# A nanobody against the helical face of ubiquitin-like protein 5

The nanobody covers a surface of ubiquitin-like protein 5, from Artiodactyla, built around a helix, the strand before it and the adjoining loops. Lysines, arginines and aspartates surround a small nonpolar patch on the helix.

Target sequence: MIEVVCNDCLGKKARVKCNTDDTIRDLKKLIAAQTSTRWNKIVLKKWYTVFKDHVFLGDYEIHDGMNLELYYQ

Starting nanobody: QVQLVESGGGSVQPGGSLRLSCVVSGYTSGIDFIGWFRQVPGKGLEWVSGILTGTGSPYYADSVKGRFTISQDNAKNTVYLQMNSLKPEDTAMYYCAADTDDIDSEEPFKYWGKGTQVTVSS

In silico complex, binder last:
Amino acid sequence: MIEVVCNDCLGKKARVKCNTDDTIRDLKKLIAAQTSTRWNKIVLKKWYTVFKDHVFLGDYEIHDGMNLELYYQ
Amino acid sequence: QVQLVESGGGSVQPGGSLRLSCVVSGYTSGIDFIGWFRQVPGKGLEWVSGILTGTGSPYYADSVKGRFTISQDNAKNTVYLQMNSLKPEDTAMYYCAADTDDIDSEEPFKYWGKGTQVTVSS
């Protein structure tokens, strides 16, 4: 169990508990539950990497306390 | 096509326990997340707990962690929320909601139950 910090372009933060064996799609659904948004409208990024839905969090080396950039499309 | 029916609400004293049930019926393929939400009259909807139905991985809001347990019984198409050590602050209408992998859906959560009331008072 890890916690990631998702920051949107308005400066709002969402702290989301997840597991490294969840997929990015799974994480988007957890974020959607906490933020009342549609999961498929969420884009997660870090630097130049856009995280793809089917990839496991651990495969992107996402770790506890990591800040992720949250965008809506 | 999909229906969610909550049950198990009621009135209890502080420190008491309740188990909520969310029975999912209809054509359920593609449902991969079920969440519990609650609402106090005059306030916004608060996420309580969720489960990724494919893996069974449970998740909790900080306000209920350690007191509530979400679980599923796939043979019965049912998700449970075991609520222990209940506090007056847990008083709310509790809803279950389901989401799908269907990317054509425009709504945050496509399927919602009608809710079950939980009241915690002395």

All structures and effects described here come from computation, and none has been measured. Numbering is sequential along each chain, not by an antibody scheme. Mutations are always in the binder, and each variant is compared with the parent sequence, the best design up to that point.

## Variant 1: D32K, F33V, L52H, Y59N

In CDR1, Asp32 forms a salt bridge with target Lys29, and Phe33 rests on target Lys29, Leu30 and Ala33. In CDR2, Leu52 touches target Asp26, while Tyr59 lies against target Met1, Lys17, Cys18 and Leu30 and hydrogen-bonds to Asn19 and Asp22.

With all four replaced, predicted affinity falls sharply, and no reliable binding pose emerges. A lysine facing Lys29 and the loss of two aromatic rings are plausible causes, but they cannot be separated.

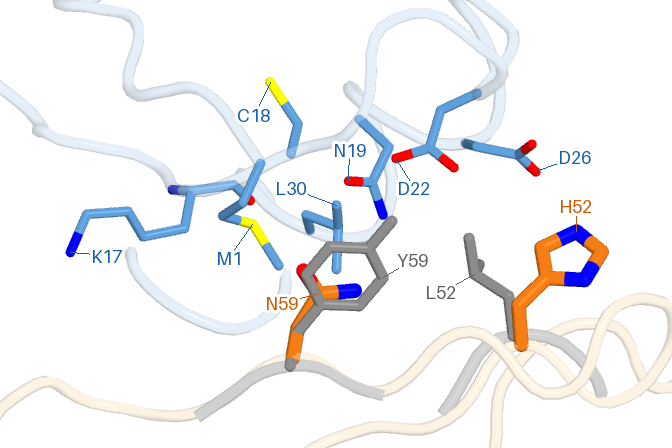
Y59N and L52H laid onto the earlier pose, with old side chains gray, new ones orange and target residues, including Lys17, Asn19 and Asp26, blue. In every panel, a dashed line is a polar contact in that particular model; some don't hold up in repeat predictions, and the text doesn't count them.

## Variant 2: D32S, L52F, I103E, S105V

Asp32 and Leu52, facing target Lys29 and Asp26, now change along with two CDR3 residues. Ile103 makes a backbone hydrogen bond to target Asn40, and Ser105 grazes target Arg38 and Asn40.

Predicted affinity rises, and this becomes the parent sequence. Ser32 hydrogen-bonds to Lys29, and Phe52 spans target Asp26, Lys29 and Leu30. Glu103 keeps the backbone bond and leans on target Trp39 and Asn40, though it sits near the target's acidic Asp53. Val105 lies against Arg38 and bonds to it through the backbone. Broader packing may explain the gain, but this variant alone credits no single mutation.

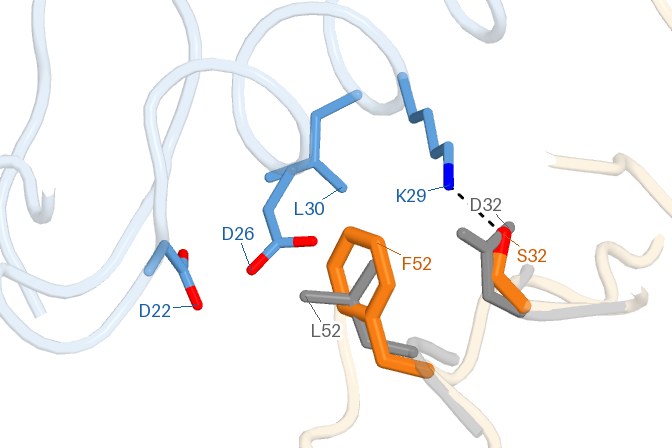
L52F and D32S beside target Asp22, Asp26, Lys29 and Leu30.

## Variant 3: F52L

Phe52, stretched over target Asp26, Lys29 and Leu30, reverts to leucine. Predicted affinity is essentially unchanged, and the parent sequence keeps Phe52.

Leucine reaches only Asp26, while binder Phe33 regains a contact with target Ala33. The ring therefore seems unnecessary for the preceding gain.

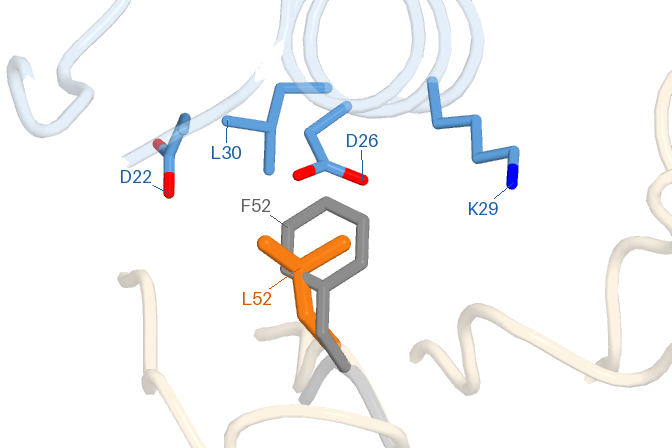
F52L beside target Asp26, Lys29 and Leu30.

## Variant 4: D101V

Valine replaces CDR3 Asp101, which forms a salt bridge with target Lys29. The result is a large fall in predicted affinity.

The complex cannot be modelled with confidence, so the new contacts are unknown. Removing the lysine's charged partner is the likely cause.

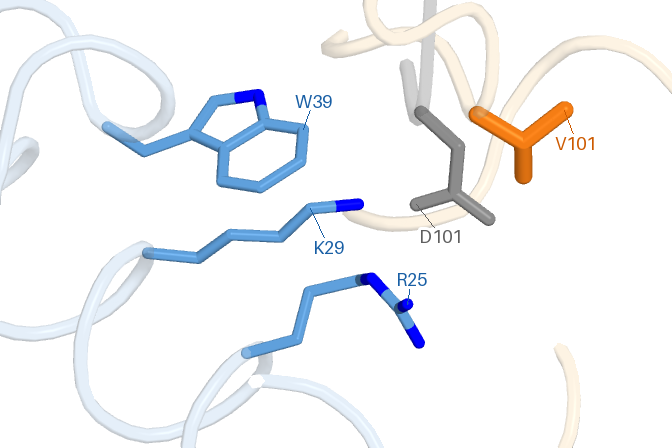
D101V near target Arg25, Lys29 and Trp39.

## Variant 5: I34T

Ile34 in CDR1 has no lasting contact with the target. With threonine there, predicted affinity rises, and I34T is carried forward.

Thr34 also stays off the target. Its neighbour Phe33 gains contact with target Lys29, while binder Thr100 and Val105 lose backbone bonds to target Arg38. The loop may settle differently, but the contacts do not clearly explain the gain.

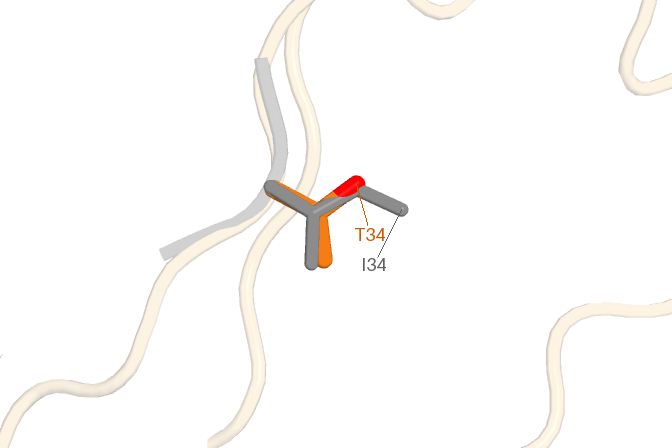
I34T, with no target residue close enough to draw.

## Variant 6: T100W

Thr100 in CDR3, which makes a backbone hydrogen bond to target Trp39, becomes tryptophan. Predicted affinity falls steeply.

The backbone bond survives, but the large ring gains no packing of its own. Binder Phe33 comes off target Lys29, and framework Phe37 off target Ala33, suggesting that the bulk disturbs the surrounding fit.

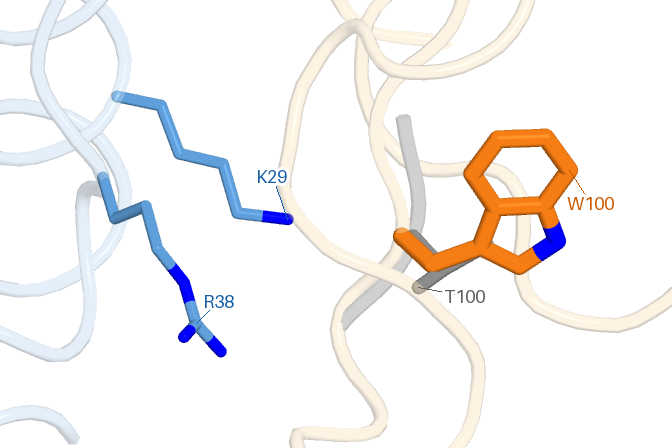
T100W near target Lys29 and Arg38.

## Variant 7: E103P

Glu103 lies on target Trp39, makes a backbone bond to target Asn40 and sits near the like charge of target Asp53. With proline in its place, predicted affinity falls.

Pro103 keeps the backbone bond and removes the charge conflict, but gives up Trp39. That packing may be worth more than the repulsion costs, or proline may constrain the loop unfavorably.

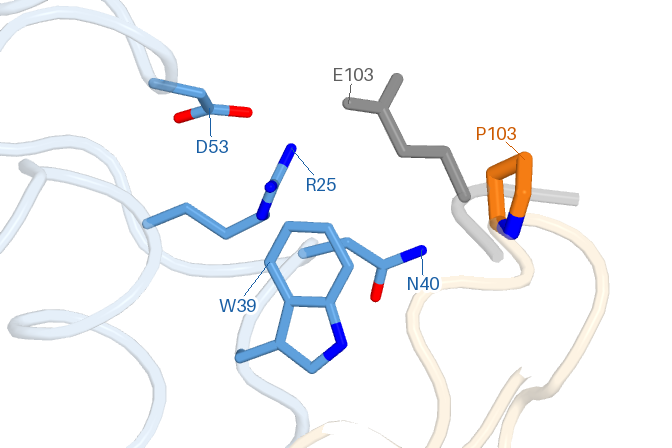
E103P beside target Trp39, Asn40 and Asp53.

## Variant 8: F52Y

This mutation adds a hydroxyl to the ring covering target Asp26, Lys29 and Leu30. Predicted affinity falls far below that of the parent sequence.

There is no trustworthy pose to inspect. Since leucine and phenylalanine both serve here, the site may lack room or a hydrogen-bond partner for a polar tip.

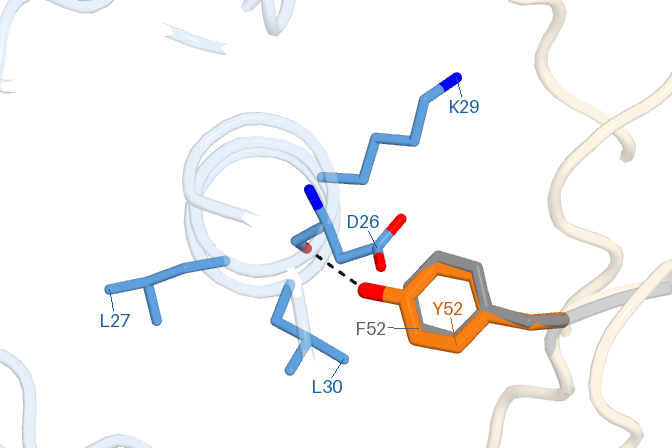
F52Y near target Asp26, Leu27, Lys29 and Leu30.

## Variant 9: G54R

Gly54 in CDR2, which makes no persistent target contact, becomes arginine. Predicted affinity rises, and G54R joins the parent sequence.

Arg54 forms a salt bridge with target Asp26 and a hydrogen bond to the backbone of target Asp21. A long, positive side chain appears well suited to reaching this acidic patch. Elsewhere, binder Asp101 gains a salt bridge to target Arg25, and Tyr59 a bond to the backbone of target Asn19, although binder Asp62 loses its pairing with target Lys17.

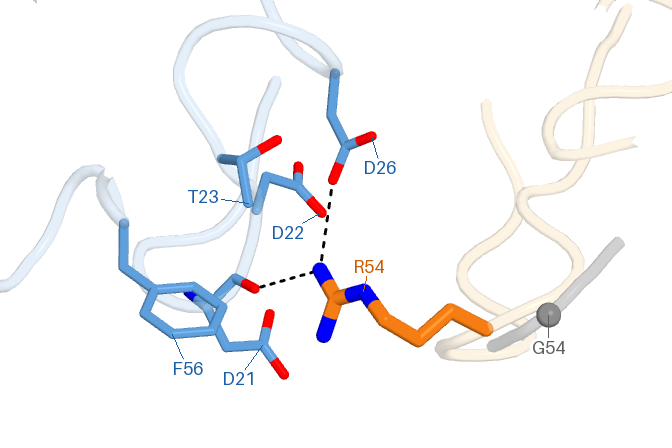
G54R beside target Asp21, Asp22 and Asp26.

## Variant 10: G30S, S32D, E103P, K110Q

Binder Gly30 has no stable contact, Ser32 hydrogen-bonds to target Lys29, Glu103 rests on target Trp39 and Asn40, and Lys110 brushes target Arg38. Changing all four brings a large fall in predicted affinity.

Asp32 restores the salt bridge to Lys29, while Ser30 and Gln110 hold nothing. Pro103 again loses its side-chain packing. Proline was unfavorable alone and probably contributes, but the shares of the others are unknown.

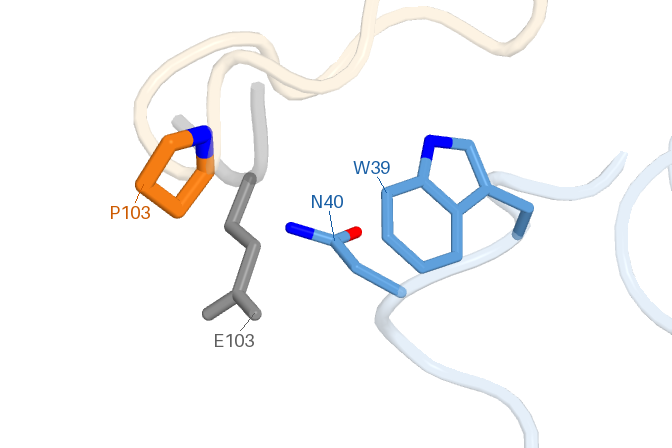
E103P beside target Trp39 and Asn40.

## Variant 11: R54D, D101Q, V105E, P108W

Arg54 holds target Asp21 and Asp26, and Asp101 pairs with target Arg25 and Lys29. Val105 lies on target Arg38, while Pro108 touches target Ser36 and makes a backbone bond to Arg38. After these four mutations, predicted affinity falls heavily.

Asp54 loses hold of the target, and Gln101 only skims it. Glu105 stays on Arg38, and Trp108 spreads over target Ala33, Ser36 and Thr37. The added surface apparently cannot make up for the lost salt bridges.

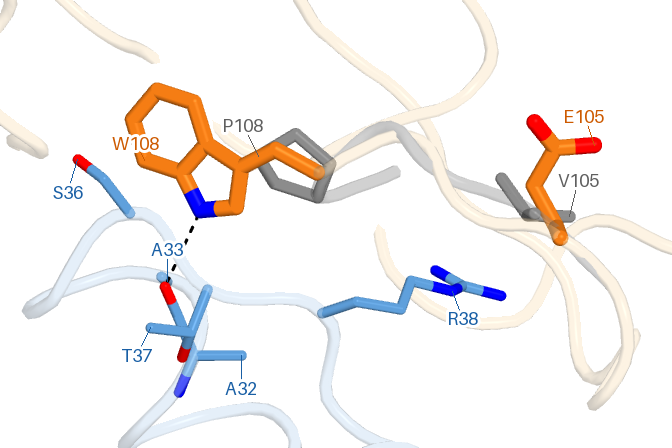
P108W and V105E beside target Ala33, Ser36, Thr37 and Arg38.

## Variant 12: V105S

Val105, lying against target Arg38, returns to the original serine. Predicted affinity falls.

Ser105 makes only glancing contact with target Arg38 and Asn40, and no other contacts change. Valine probably helps by covering the nonpolar stem of the arginine, which suggests that it contributed to variant 2.

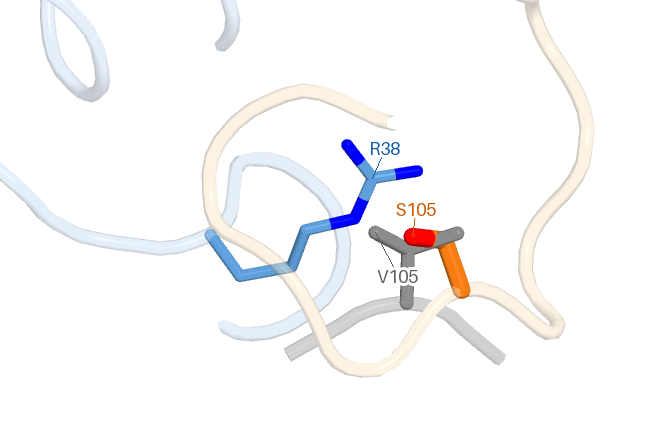
V105S beside target Arg38.

## Variant 13: T100W

In the current parent sequence, the backbone bond of Thr100 goes to target Lys29. With tryptophan in this setting, predicted affinity falls by a wide margin.

Trp100 keeps that bond and adds nothing, while binder Asp102 loses its backbone bond to target Arg38 and Glu103 leaves target Trp39. In both backgrounds, the bulky ring seems to unsettle other contacts.

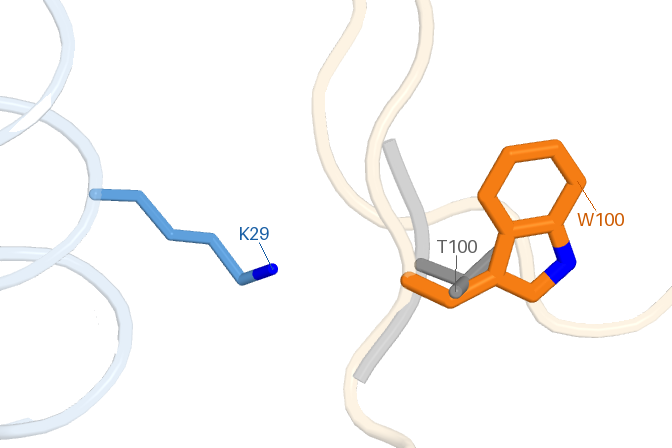
T100W beside target Lys29.

## Variant 14: D101E

Asp101 sits against target Arg25 and forms salt bridges with it and with target Lys29. Glutamate offers the same charge one methylene farther out. Predicted affinity falls.

Both bridges persist, but the packing against Arg25 is lost, as is the bond from binder Tyr59 to the backbone of target Asn19. Length appears to matter here as well as charge.

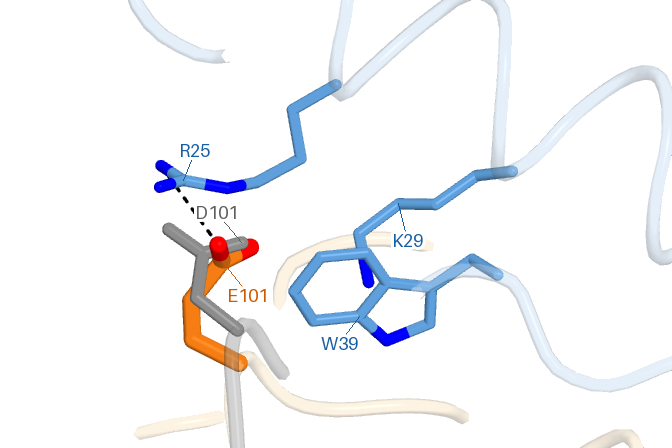
D101E near target Arg25, Lys29 and Trp39.

## Variant 15: S29D, F52L, R54Y, E103D

Binder Ser29 has no regular partner. Phe52 covers the target helix, Arg54 holds target Asp21 and Asp26, and Glu103 leans on target Trp39 and Asn40. Predicted affinity falls sharply when the four change together.

Neither Asp29 nor Tyr54 engages the target, Leu52 reaches only Asp26, and Asp103 keeps Asn40 but loses Trp39. Since F52L alone was neutral earlier, losing the arginine is a likelier cause, though it is not isolated here.

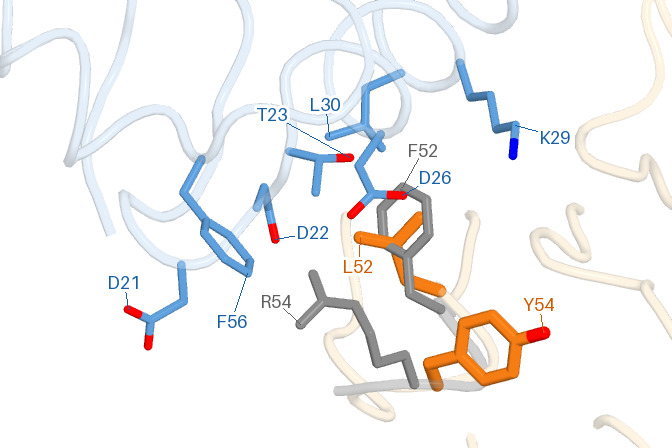
F52L and R54Y near target Asp21, Asp26, Lys29 and Leu30.

## Variant 16: F52L, R54G, P58A, V105S

Three positions revert: Phe52 on the target helix, Arg54 at the acidic patch and Val105 on target Arg38. Pro58, which just reaches target Met1, becomes alanine. The fall in predicted affinity is large.

Leu52 keeps only target Asp26, Gly54 loses the arginine's contacts, Ala58 still grazes Met1, and Ser105 trades packing on Arg38 for a backbone bond. The single mutations at 54 and 105 suggest that both of those reversions contribute.

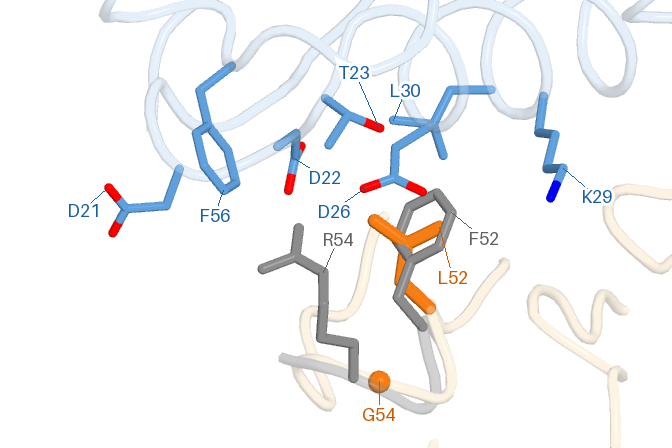
F52L and R54G near target Asp21, Asp26, Lys29 and Leu30.

## Variant 17: Y59E

Tyr59 lies among target Met1, Lys17, Cys18 and Leu30, with hydrogen bonds to target Asn19 and Asp22. On mutation to glutamate, predicted affinity falls steeply.

Glu59 touches Lys17 and Leu30 and bonds to the backbone of Lys17, but forms no salt bridge with it. Tyrosine's broad ring and hydroxyl probably satisfy this mixed polar and nonpolar site in a way a carboxylate cannot.

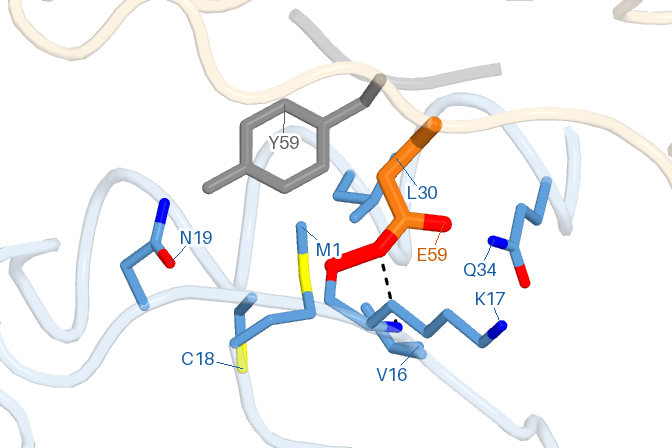
Y59E among target Met1, Lys17, Cys18, Asn19 and Leu30.

## Variant 18: D101I

Isoleucine replaces the aspartate paired with target Arg25 and Lys29. Predicted affinity falls a long way.

Ile101 scarcely reaches Lys29, and binder Asp99 and Asp102 lose their links to target Arg38. Together with the valine and glutamate results, this suggests that the position needs a negative charge first and a short side chain second.

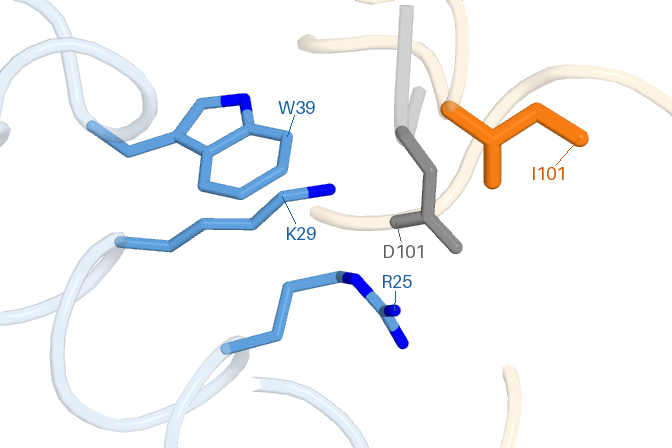
D101I near target Arg25, Lys29 and Trp39.

## Variant 19: S32Q

Ser32, hydrogen-bonded to target Lys29, becomes glutamine. Predicted affinity holds about level, and serine stays in the parent sequence.

Gln32 only brushes Lys29, while binder Thr100 regains a backbone bond to target Trp39. The serine's hydrogen bond seems either minor or readily compensated.

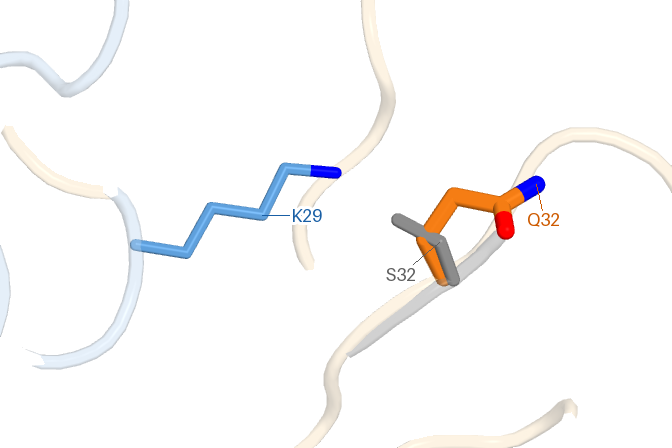
S32Q beside target Lys29.

## What this target wants from a binder

The best design is variant 9, which carries D32S, I34T, L52F, G54R, I103E and S105V. Its predicted affinity is far above that of the start, and its interface is modelled with confidence.

Final nanobody: QVQLVESGGGSVQPGGSLRLSCVVSGYTSGISFTGWFRQVPGKGLEWVSGIFTRTGSPYYADSVKGRFTISQDNAKNTVYLQMNSLKPEDTAMYYCAADTDDEDVEEPFKYWGKGTQVTVSS

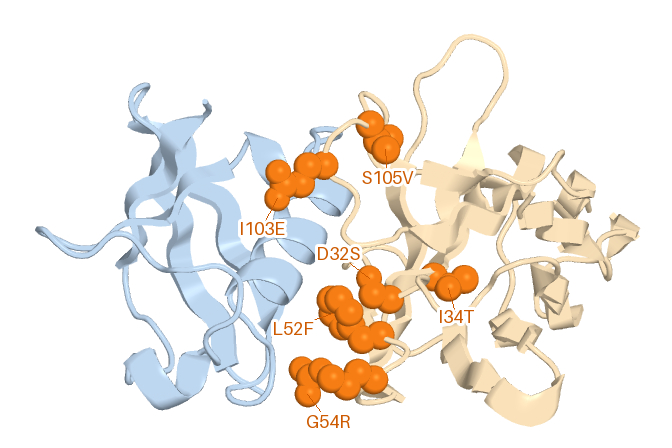
The whole final complex, with the target pale blue, the binder pale orange and side chains that differ from the start as orange spheres.

The predictions favor matched charges in two places: binder Arg54 reaching target Asp21 and Asp26, and a short acid, Asp101, between target Arg25 and Lys29. They also favor tyrosine at binder position 59 for its packing and hydrogen bonds, valine at 105 against target Arg38, and glutamate over proline at 103 beside target Trp39. Threonine at 34 appears to help indirectly.

Binder Phe33, Trp47, Phe52 and Phe109 cover the target helix, though only position 52 was varied alone. It accepts phenylalanine or leucine, just as position 32 accepts serine or glutamine. The predictions argue against tyrosine at 52, glutamate at 59, tryptophan at 100, and a nonpolar or longer side chain at 101.